Biochemist: This site on phosphomannomutase from Acetobacteraceae mixes greasy helical side chains with charged residues and exposed backbone. How does a nanobody cover the former while satisfying the latter?

The target is: MVEMKDVLRSQKKKEILLIGFDGLDEVGKRLAAAFEGKKQEPRHTFITLDLMWRTLTPRRQELLQVMSGRKPMSIRGLSKLIGRDVKATHGDVQVLLAAGLLEKIGDKVVFPYDGFHVDYELKAVA

The starting nanobody, numbered sequentially rather than by an antibody scheme, is: EVQVVESGGGLVQPGGSLRLSCAASGFSDTFRYAFIGWYRQAPGNQHERVAIIGPDGSTEYPDSVKGRFTISRDNAKNTGYLQMNSLKSEDTAVYYCATLIKTSRGVAKDYWGQGTQVTVSS

Structure prediction before any mutation:
Amino acid sequence: MVEMKDVLRSQKKKEILLIGFDGLDEVGKRLAAAFEGKKQEPRHTFITLDLMWRTLTPRRQELLQVMSGRKPMSIRGLSKLIGRDVKATHGDVQVLLAAGLLEKIGDKVVFPYDGFHVDYELKAVA
Amino acid sequence: EVQVVESGGGLVQPGGSLRLSCAASGFSDTFRYAFIGWYRQAPGNQHERVAIIGPDGSTEYPDSVKGRFTISRDNAKNTGYLQMNSLKSEDTAVYYCATLIKTSRGVAKDYWGQGTQVTVSS
């Protein structure tokens, strides 16, 4: 018999990075919640949707996916793992480091999350 | 370490003006990417956002202060401002500056000042 606690145990301790872009109202609500001491999930926001899409290209999202849940690794190791040119991989890593989506640990890089969720809402222009 | 400190509060008569400053320290060159918000809280009330400005210069105000309050920023001085005109007794509150910036870990962090008192009374 497979019990629900066995399924949930395999998912325990997962940390998913929330990625999006926030307008002024969303940022204002986040700041207000922090003032009230409310705990907030880890979140990475871009200033604009355009900046988000220029940073989170399909190739870079695949790179983040491959790095998710793994220990820090070298750029050459990452290049081999994803089967891509080392110079191109280095360029993508540099963009992701500059955006703050990757962390550098010594001469290695890490995505310190078990995955990510991209979410945003576009409302009609009033 | 990162800190924000408000200044410019005080006692003013109705119809008067004040300019609040929000000085940020401990930021390297990342302040230009921050969102800056002003919040106020009167005794016994919940806090209220009165202005917010993005790194692109966009702004938003609630109806209660629109046309009277103006938020601005000077990225060279790592400072935000709130110009408050046509002040009313209802504007009496402690005013707080808040910022949201990215850290080296790529997660946005919020920083709040300790507040500055604004009192509007005759």
């Amino acid at each position: 018999m497979v019990e629900m606690k066995d399924v949930l145990r395999s998912q325990k301790k997962k940390e998913i990075l929330l990625i999006g872009f926030d307008g002024l109202d969303e940022v204002g609500k986040r700041l207000a919640a922090a003032f009230e001491g409310k705990k907030q999930e880890p979140r990475h926001t871009f200033i604009t949707l355009d900046l988000m899409w220029r940073t989170l290209t399909p190739r870079r999202q695949e790179l983040l996916q491959v790095m998710s849940g793994r220990k820090p690794m070298s750029i050459r190791g990452l290049s081999k793992l994803i089967g891509r040119d080392v110079k191109a991989t280095h360029g993508d890593v540099q963009v992701l480091l500059a955006a703050g989506l990757l962390e550098k640990i010594g001469d290695k890089v890490v995505f310190p999350y078990d995955g990510f969720h991209v979410d945003y809402e576009l409302k009609a222009v009033a | 370490e990162v800190q924000v400190v408000e200044s410019g509060g005080g006692l003013v008569q109705p119809g008067g003006s004040l300019r609040l400053s929000c000085a940020a320290s401990g930021f390297s060159d990342t302040f230009r990417y921050a969102f800056i918000g002003w919040y106020r809280q009167a005794p016994g009330n919940q806090h209220e956002r009165v202005a917010i400005i993005g790194p692109d210069g966009s702004t938003e105000y609630p109806d209660s202060v629109k046309g009277r309050f103006t938020i601005s920023r000077d990225n060279a001085k790592n400072t935000g401002y709130l110009q408050m005109n046509s002040l009313k007794s209802e504007d009496t509150a402690v005013y707080y500056c808040a910022t949201l910036i990215k850290t080296s870990r790529g997660v946005a962090k919020d920083y709040w000042g300790q507040g500055t008192q604004v009192t509007v009374s005759s």

Structural biologist: Every structure and outcome here comes from computation, with nothing measured at the bench. Each trial is compared with the baseline, the best design so far.

Biochemist: What does p.Phe35Tyr/p.Ile52Phe do to the nanobody?

Structural biologist: It is expected to reduce affinity sharply. Both original residues rest against target Leu24 and Val27, and the variant has no reliable docking arrangement. Enlarging both together may crowd that patch, but neither mutation is isolated.

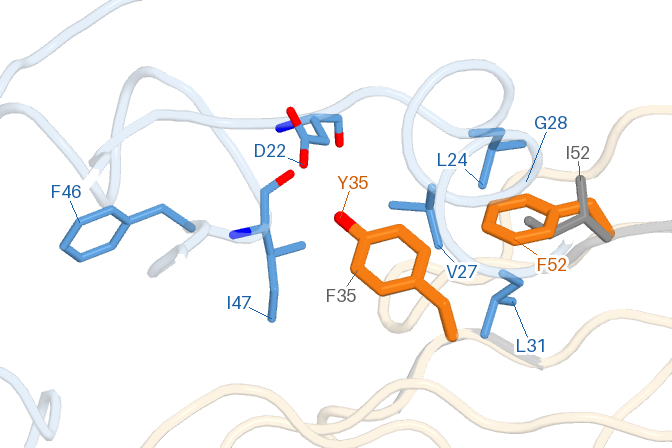
Mutations p.Phe35Tyr/p.Ile52Phe overlaid on the earlier pose near target Leu24 and Val27, with old side chains gray, new ones orange and target residues blue. In every panel, a dashed line is a polar contact in that particular model; some don't hold up in repeat predictions, and the text doesn't count them.

Biochemist: And p.Ala98Val?

Structural biologist: A large loss of affinity is predicted. Binder Ala98 touches target Leu31, and with valine the complex cannot be placed confidently. There is probably little room beyond a methyl group.

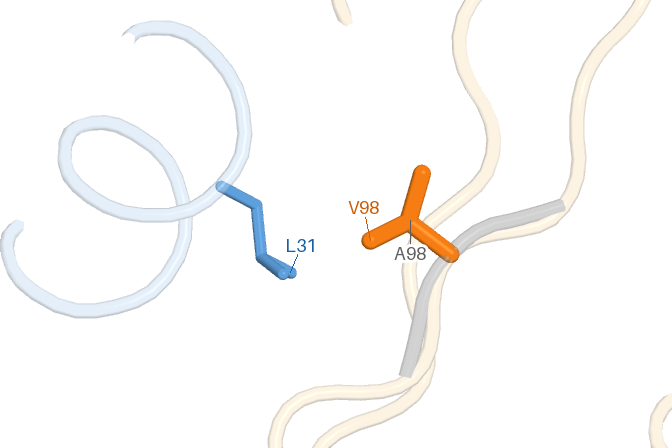
Mutation p.Ala98Val overlaid on the earlier pose beside target Leu31.

Biochemist: How about p.Phe35Leu/p.Arg105Asn?

Structural biologist: This pair is expected to reduce affinity greatly. In the baseline, binder Phe35 covers target Leu24 and Val27, while binder Arg105 lies against target Glu103. The variant's pose is too uncertain to show which change matters.

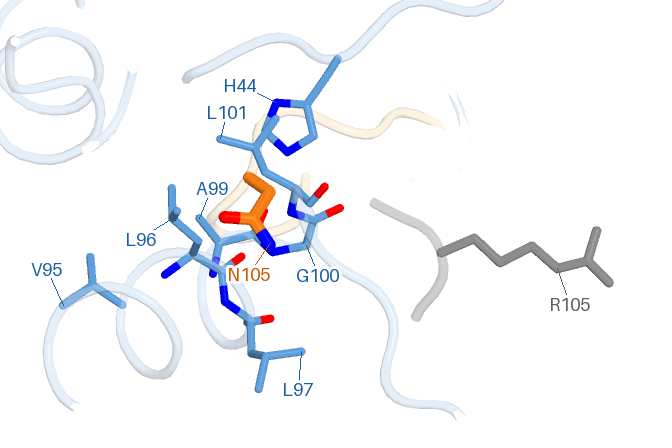
Mutation p.Arg105Asn overlaid on the earlier pose near target His44, Ala99 and Gly100.

Biochemist: What happens with p.Leu100Asp?

Structural biologist: It is expected to enhance affinity, and becomes the baseline. This CDR3 leucine touches target Val27, Arg30 and Leu31; aspartate instead forms a salt bridge with that arginine, plausibly a better chemical match. The nanobody also shifts, bringing its Tyr33 onto target Ala98 and Ala99, and its Phe35 onto target Thr45.

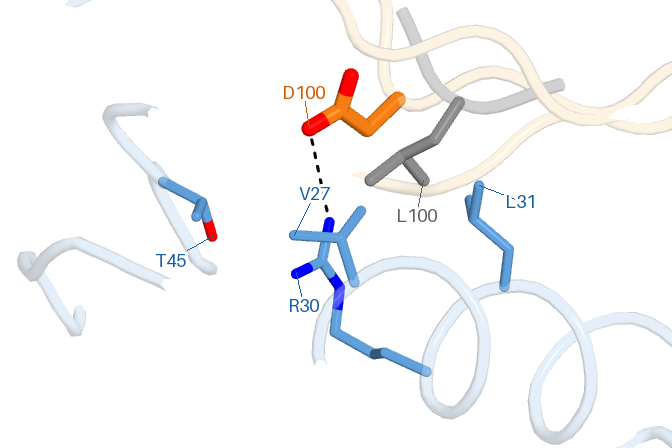
Mutation p.Leu100Asp among target Val27, Arg30, Leu31 and Thr45.

Biochemist: And p.Asp56Ile/p.Ser58Phe, in CDR2?

Structural biologist: Predicted affinity falls. Both new side chains meet target Ile47, but binder Pro55 loses its contact there. Although contacts appear elsewhere, the added hydrophobic bulk may merely displace existing packing.

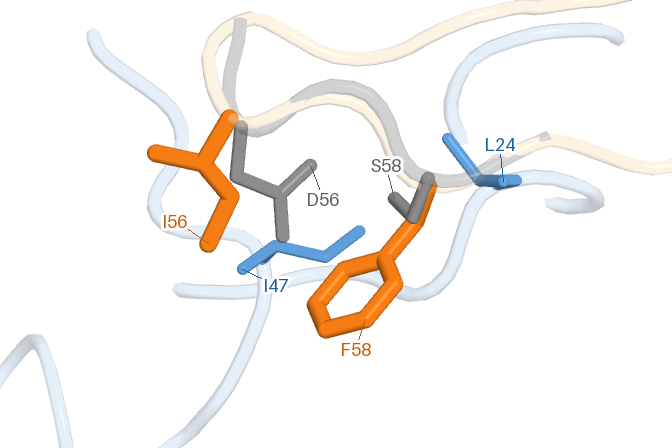
Mutations p.Asp56Ile/p.Ser58Phe near target Leu24 and Ile47, with the old binder overlaid on the new pose.

Biochemist: What about p.Ile52Trp?

Structural biologist: Affinity is expected to drop steeply. Isoleucine fits against target Leu24 and Val27, whereas tryptophan meets Leu24 and Gly28. Binder framework residues Tyr39 and Arg49 lose their packing on target Leu31 and Gly28, respectively, suggesting that the large ring wedges the surfaces apart.

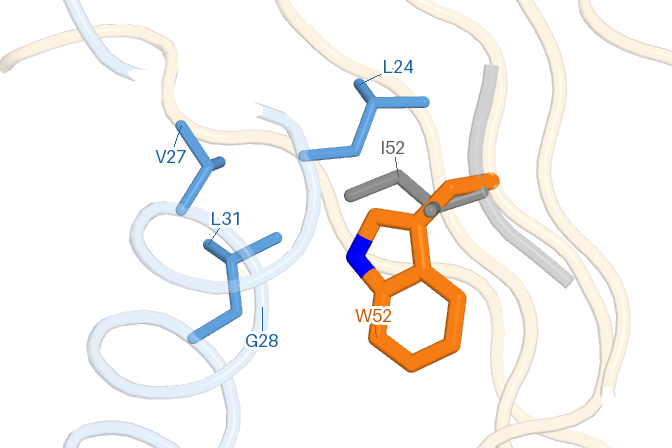
Mutation p.Ile52Trp beside target Leu24, Val27, Gly28 and Leu31.

Biochemist: How does p.Tyr33Leu/p.Asp110Pro fare?

Structural biologist: The pair is expected to enhance affinity, so both carry forward. In CDR1, Leu33 keeps contact with target Ala99, and binder Arg32 gains a hydrogen bond to the backbone of target Ala98. Binder Pro110 gives up a salt bridge with target Arg30 but retains target Leu31 and Ala34 and adds Gln40. Proline may suit this partly nonpolar spot, though either mutation could supply the gain.

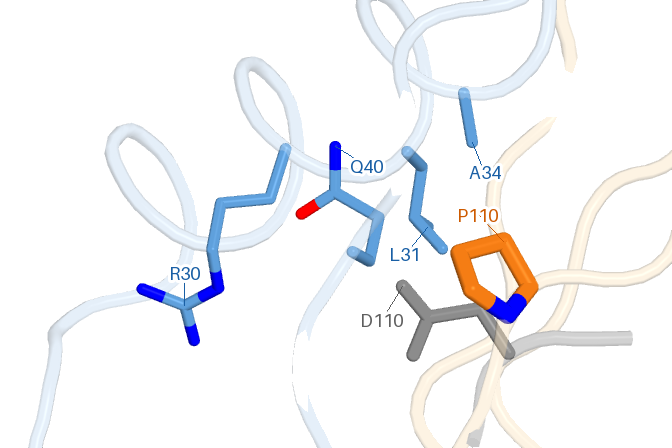
Mutation p.Asp110Pro among target Arg30, Leu31, Ala34 and Gln40.

Biochemist: And p.Glu60Tyr?

Structural biologist: Predicted affinity is essentially unchanged, so glutamate stays. Tyrosine keeps this CDR2 position against target Leu24 and removes a negative charge near target Asp25. Binder Arg49 gains a hydrogen bond to that aspartate's backbone, but binder Ile52 loses target Val27, so the effects may cancel.

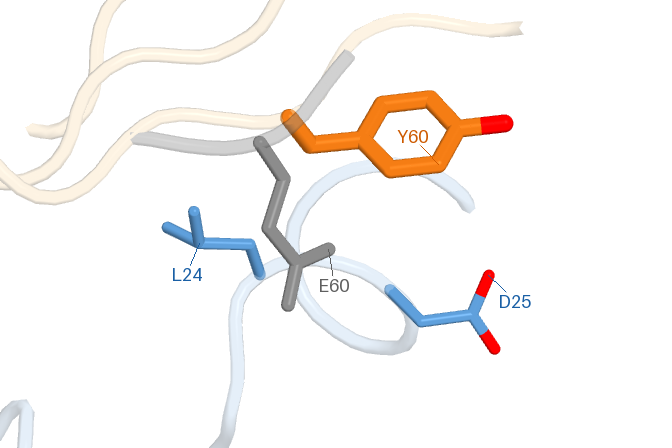
Mutation p.Glu60Tyr beside target Leu24 and Asp25.

Biochemist: What comes of p.Phe35Leu/p.Ser104Lys?

Structural biologist: It is expected to reduce affinity. Leucine retains target Leu24, Val27 and Ile47 but no longer reaches Thr45, and binder Gly106 loses a hydrogen bond to target Tyr113. Binder position 104 only grazes target Glu103 either way, making the missing ring the likelier cause.

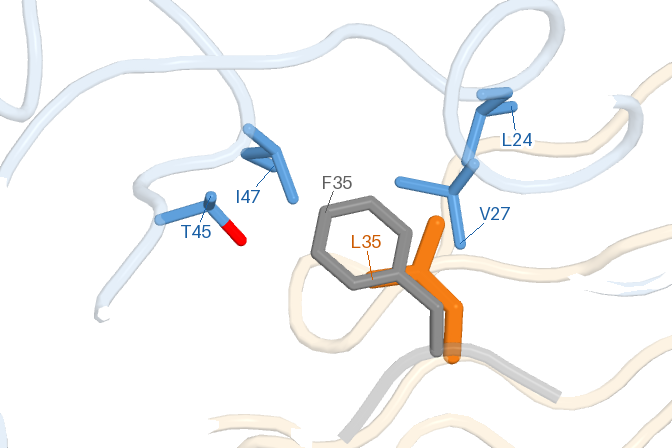
Mutation p.Phe35Leu among target Leu24, Val27, Thr45 and Ile47.

Biochemist: And p.Ser104Asp?

Structural biologist: No appreciable change in affinity is predicted, and serine remains. Aspartate also just brushes target Glu103, while binder Lys102 picks up target Gly100. The mutated position seems peripheral.

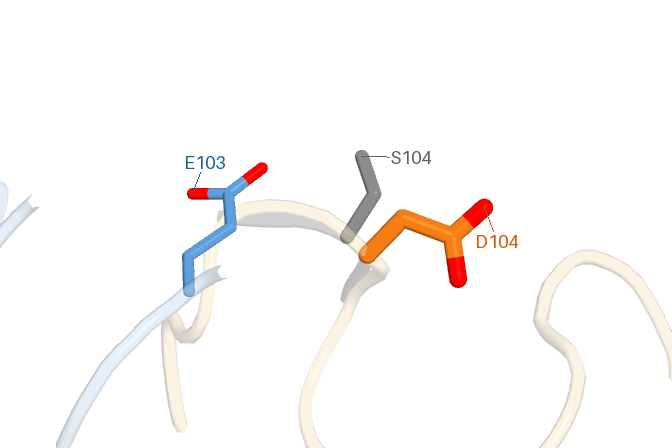
Mutation p.Ser104Asp near target Glu103.

Biochemist: What about p.Phe35Tyr/p.Ala108Phe/p.Lys109Leu?

Structural biologist: Together they are expected to enhance affinity, and all three join the baseline. Binder Tyr35 preserves the ring's packing and adds hydrogen bonds to the backbone of target Asp22, Phe46 and Ile47. Where alanine made only glancing contact, binder Phe108 lies along target Arg43, His44 and Thr45, its backbone bonding to target Arg30 and Arg43. Binder Leu109 reaches target Pro42, whereas lysine had no steady partner.

Credit cannot be divided, but tyrosine evidently can fit. Its earlier failure may reflect the accompanying p.Ile52Phe or the different baseline.

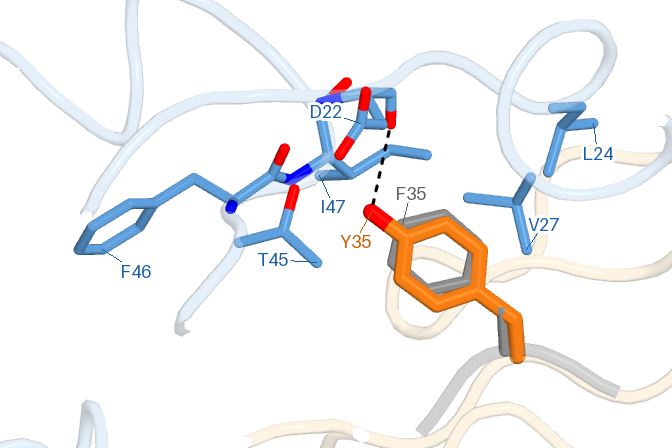
Mutation p.Phe35Tyr among target Asp22, Leu24, Val27, Thr45, Phe46 and Ile47.

Biochemist: How does p.Gly54Tyr/p.Pro110Asn fare?

Structural biologist: Expected affinity falls sharply. In the baseline, binder Gly54 skims target Leu24, and binder Pro110 nestles among target Arg30, Leu31, Ala34 and Gln40. The variant yields no dependable pose, so crowding in CDR2 and lost proline packing are only possibilities.

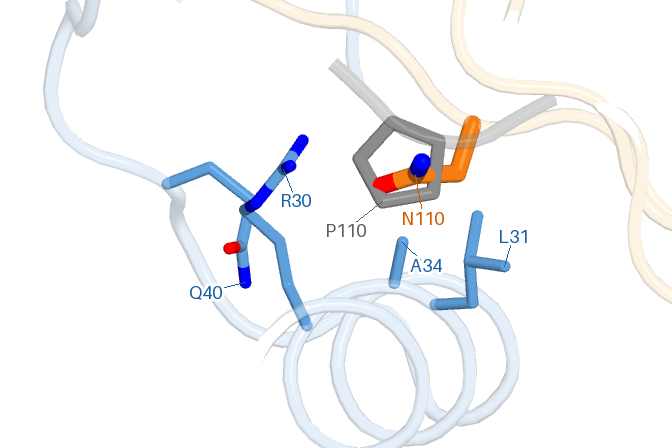
Mutation p.Pro110Asn with target Arg30, Leu31, Ala34 and Gln40.

Biochemist: And p.Gly54Met/p.Ala98Leu?

Structural biologist: These are expected to reduce affinity greatly. Methionine reaches target Gly23, Leu24 and Ile47, and leucine touches target Phe35 as well as Leu31. However, binder Tyr35 loses target Asp22 and Leu24, and binder Arg32 stops packing against target Ala98. Bulk at these small positions probably disturbs neighbouring contacts, consistent with their earlier variants.

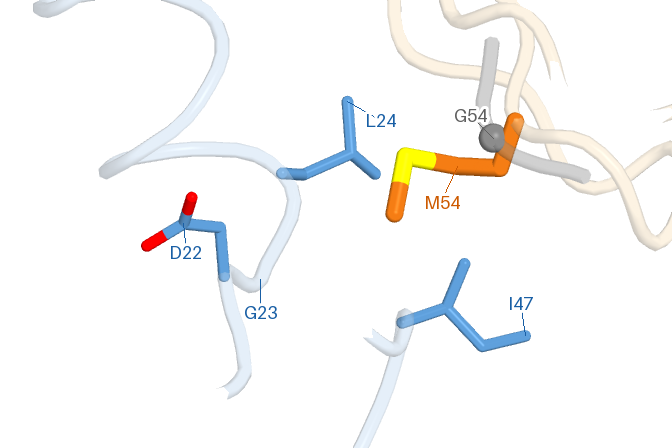
Mutation p.Gly54Met near target Asp22, Gly23, Leu24 and Ile47.

Biochemist: What does p.Phe108Ser do?

Structural biologist: It leaves predicted affinity about level, so phenylalanine stays. Serine loses the packing along target Arg43 to Thr45 but keeps the backbone pairing with Arg43. The ring therefore looks dispensable, pointing to binder Tyr35, Leu109 or that pairing as the source of the earlier gain.

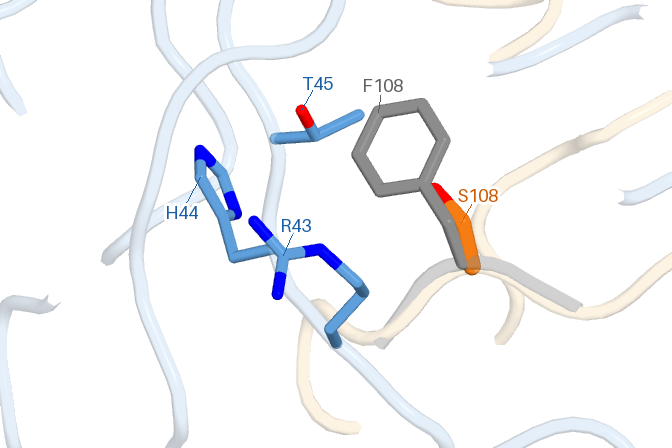
Mutation p.Phe108Ser beside target Arg43, His44 and Thr45.

Biochemist: And p.Pro55Ile/p.Arg105His?

Structural biologist: A large reduction in affinity is expected. Isoleucine loses proline's contact with target Ile47. Histidine, shorter and mostly neutral, loses arginine's salt bridge with target Glu15 and the backbone hydrogen bonds to target Glu103 and Tyr113. Binder Tyr35 also lets go of target Asp22 and Phe46. Either mutation could be responsible.

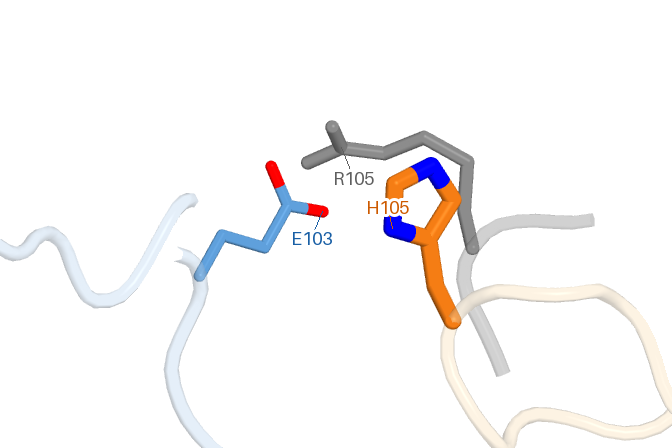
Mutation p.Arg105His near target Glu103, with the old binder overlaid on the new pose.

Biochemist: Which design is best overall?

Structural biologist: The one carrying p.Tyr33Leu/p.Phe35Tyr/p.Leu100Asp/p.Ala108Phe/p.Lys109Leu/p.Asp110Pro, a combination expected to enhance affinity greatly over the start.

Its sequence is: EVQVVESGGGLVQPGGSLRLSCAASGFSDTFRLAYIGWYRQAPGNQHERVAIIGPDGSTEYPDSVKGRFTISRDNAKNTGYLQMNSLKSEDTAVYYCATDIKTSRGVFLPYWGQGTQVTVSS

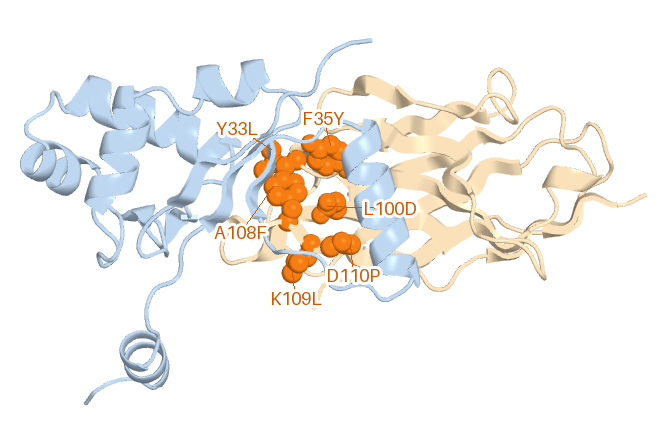
The final complex, with the target pale blue, the binder pale orange and side chains that differ from the start as orange spheres.

Biochemist: So what does this target want from a binder?

Structural biologist: The predictions favor close hydrophobic packing with well-placed polar partners. On the binder, that means tyrosine at 35 to cover target Leu24 and Val27 while bonding to nearby backbone, aspartate at 100 facing target Arg30, and arginine at 105 reaching target Glu15. Binder Leu33, Pro55, Leu109 and Pro110 supply nonpolar contacts, though none is tested alone, while at 108 the backbone seems more important than the side chain. Framework Tyr39, His47, Arg49, Tyr96 and Trp112, never varied, hold the target helix running from Asp25 to Glu36.

The predictions disfavor enlarging binder Ile52 or Ala98 and, less certainly, adding bulk at 54, making 56 and 58 greasy, or removing the ring at 35. Removing the charge at 60 or adding an acid at 104 appears to offer little.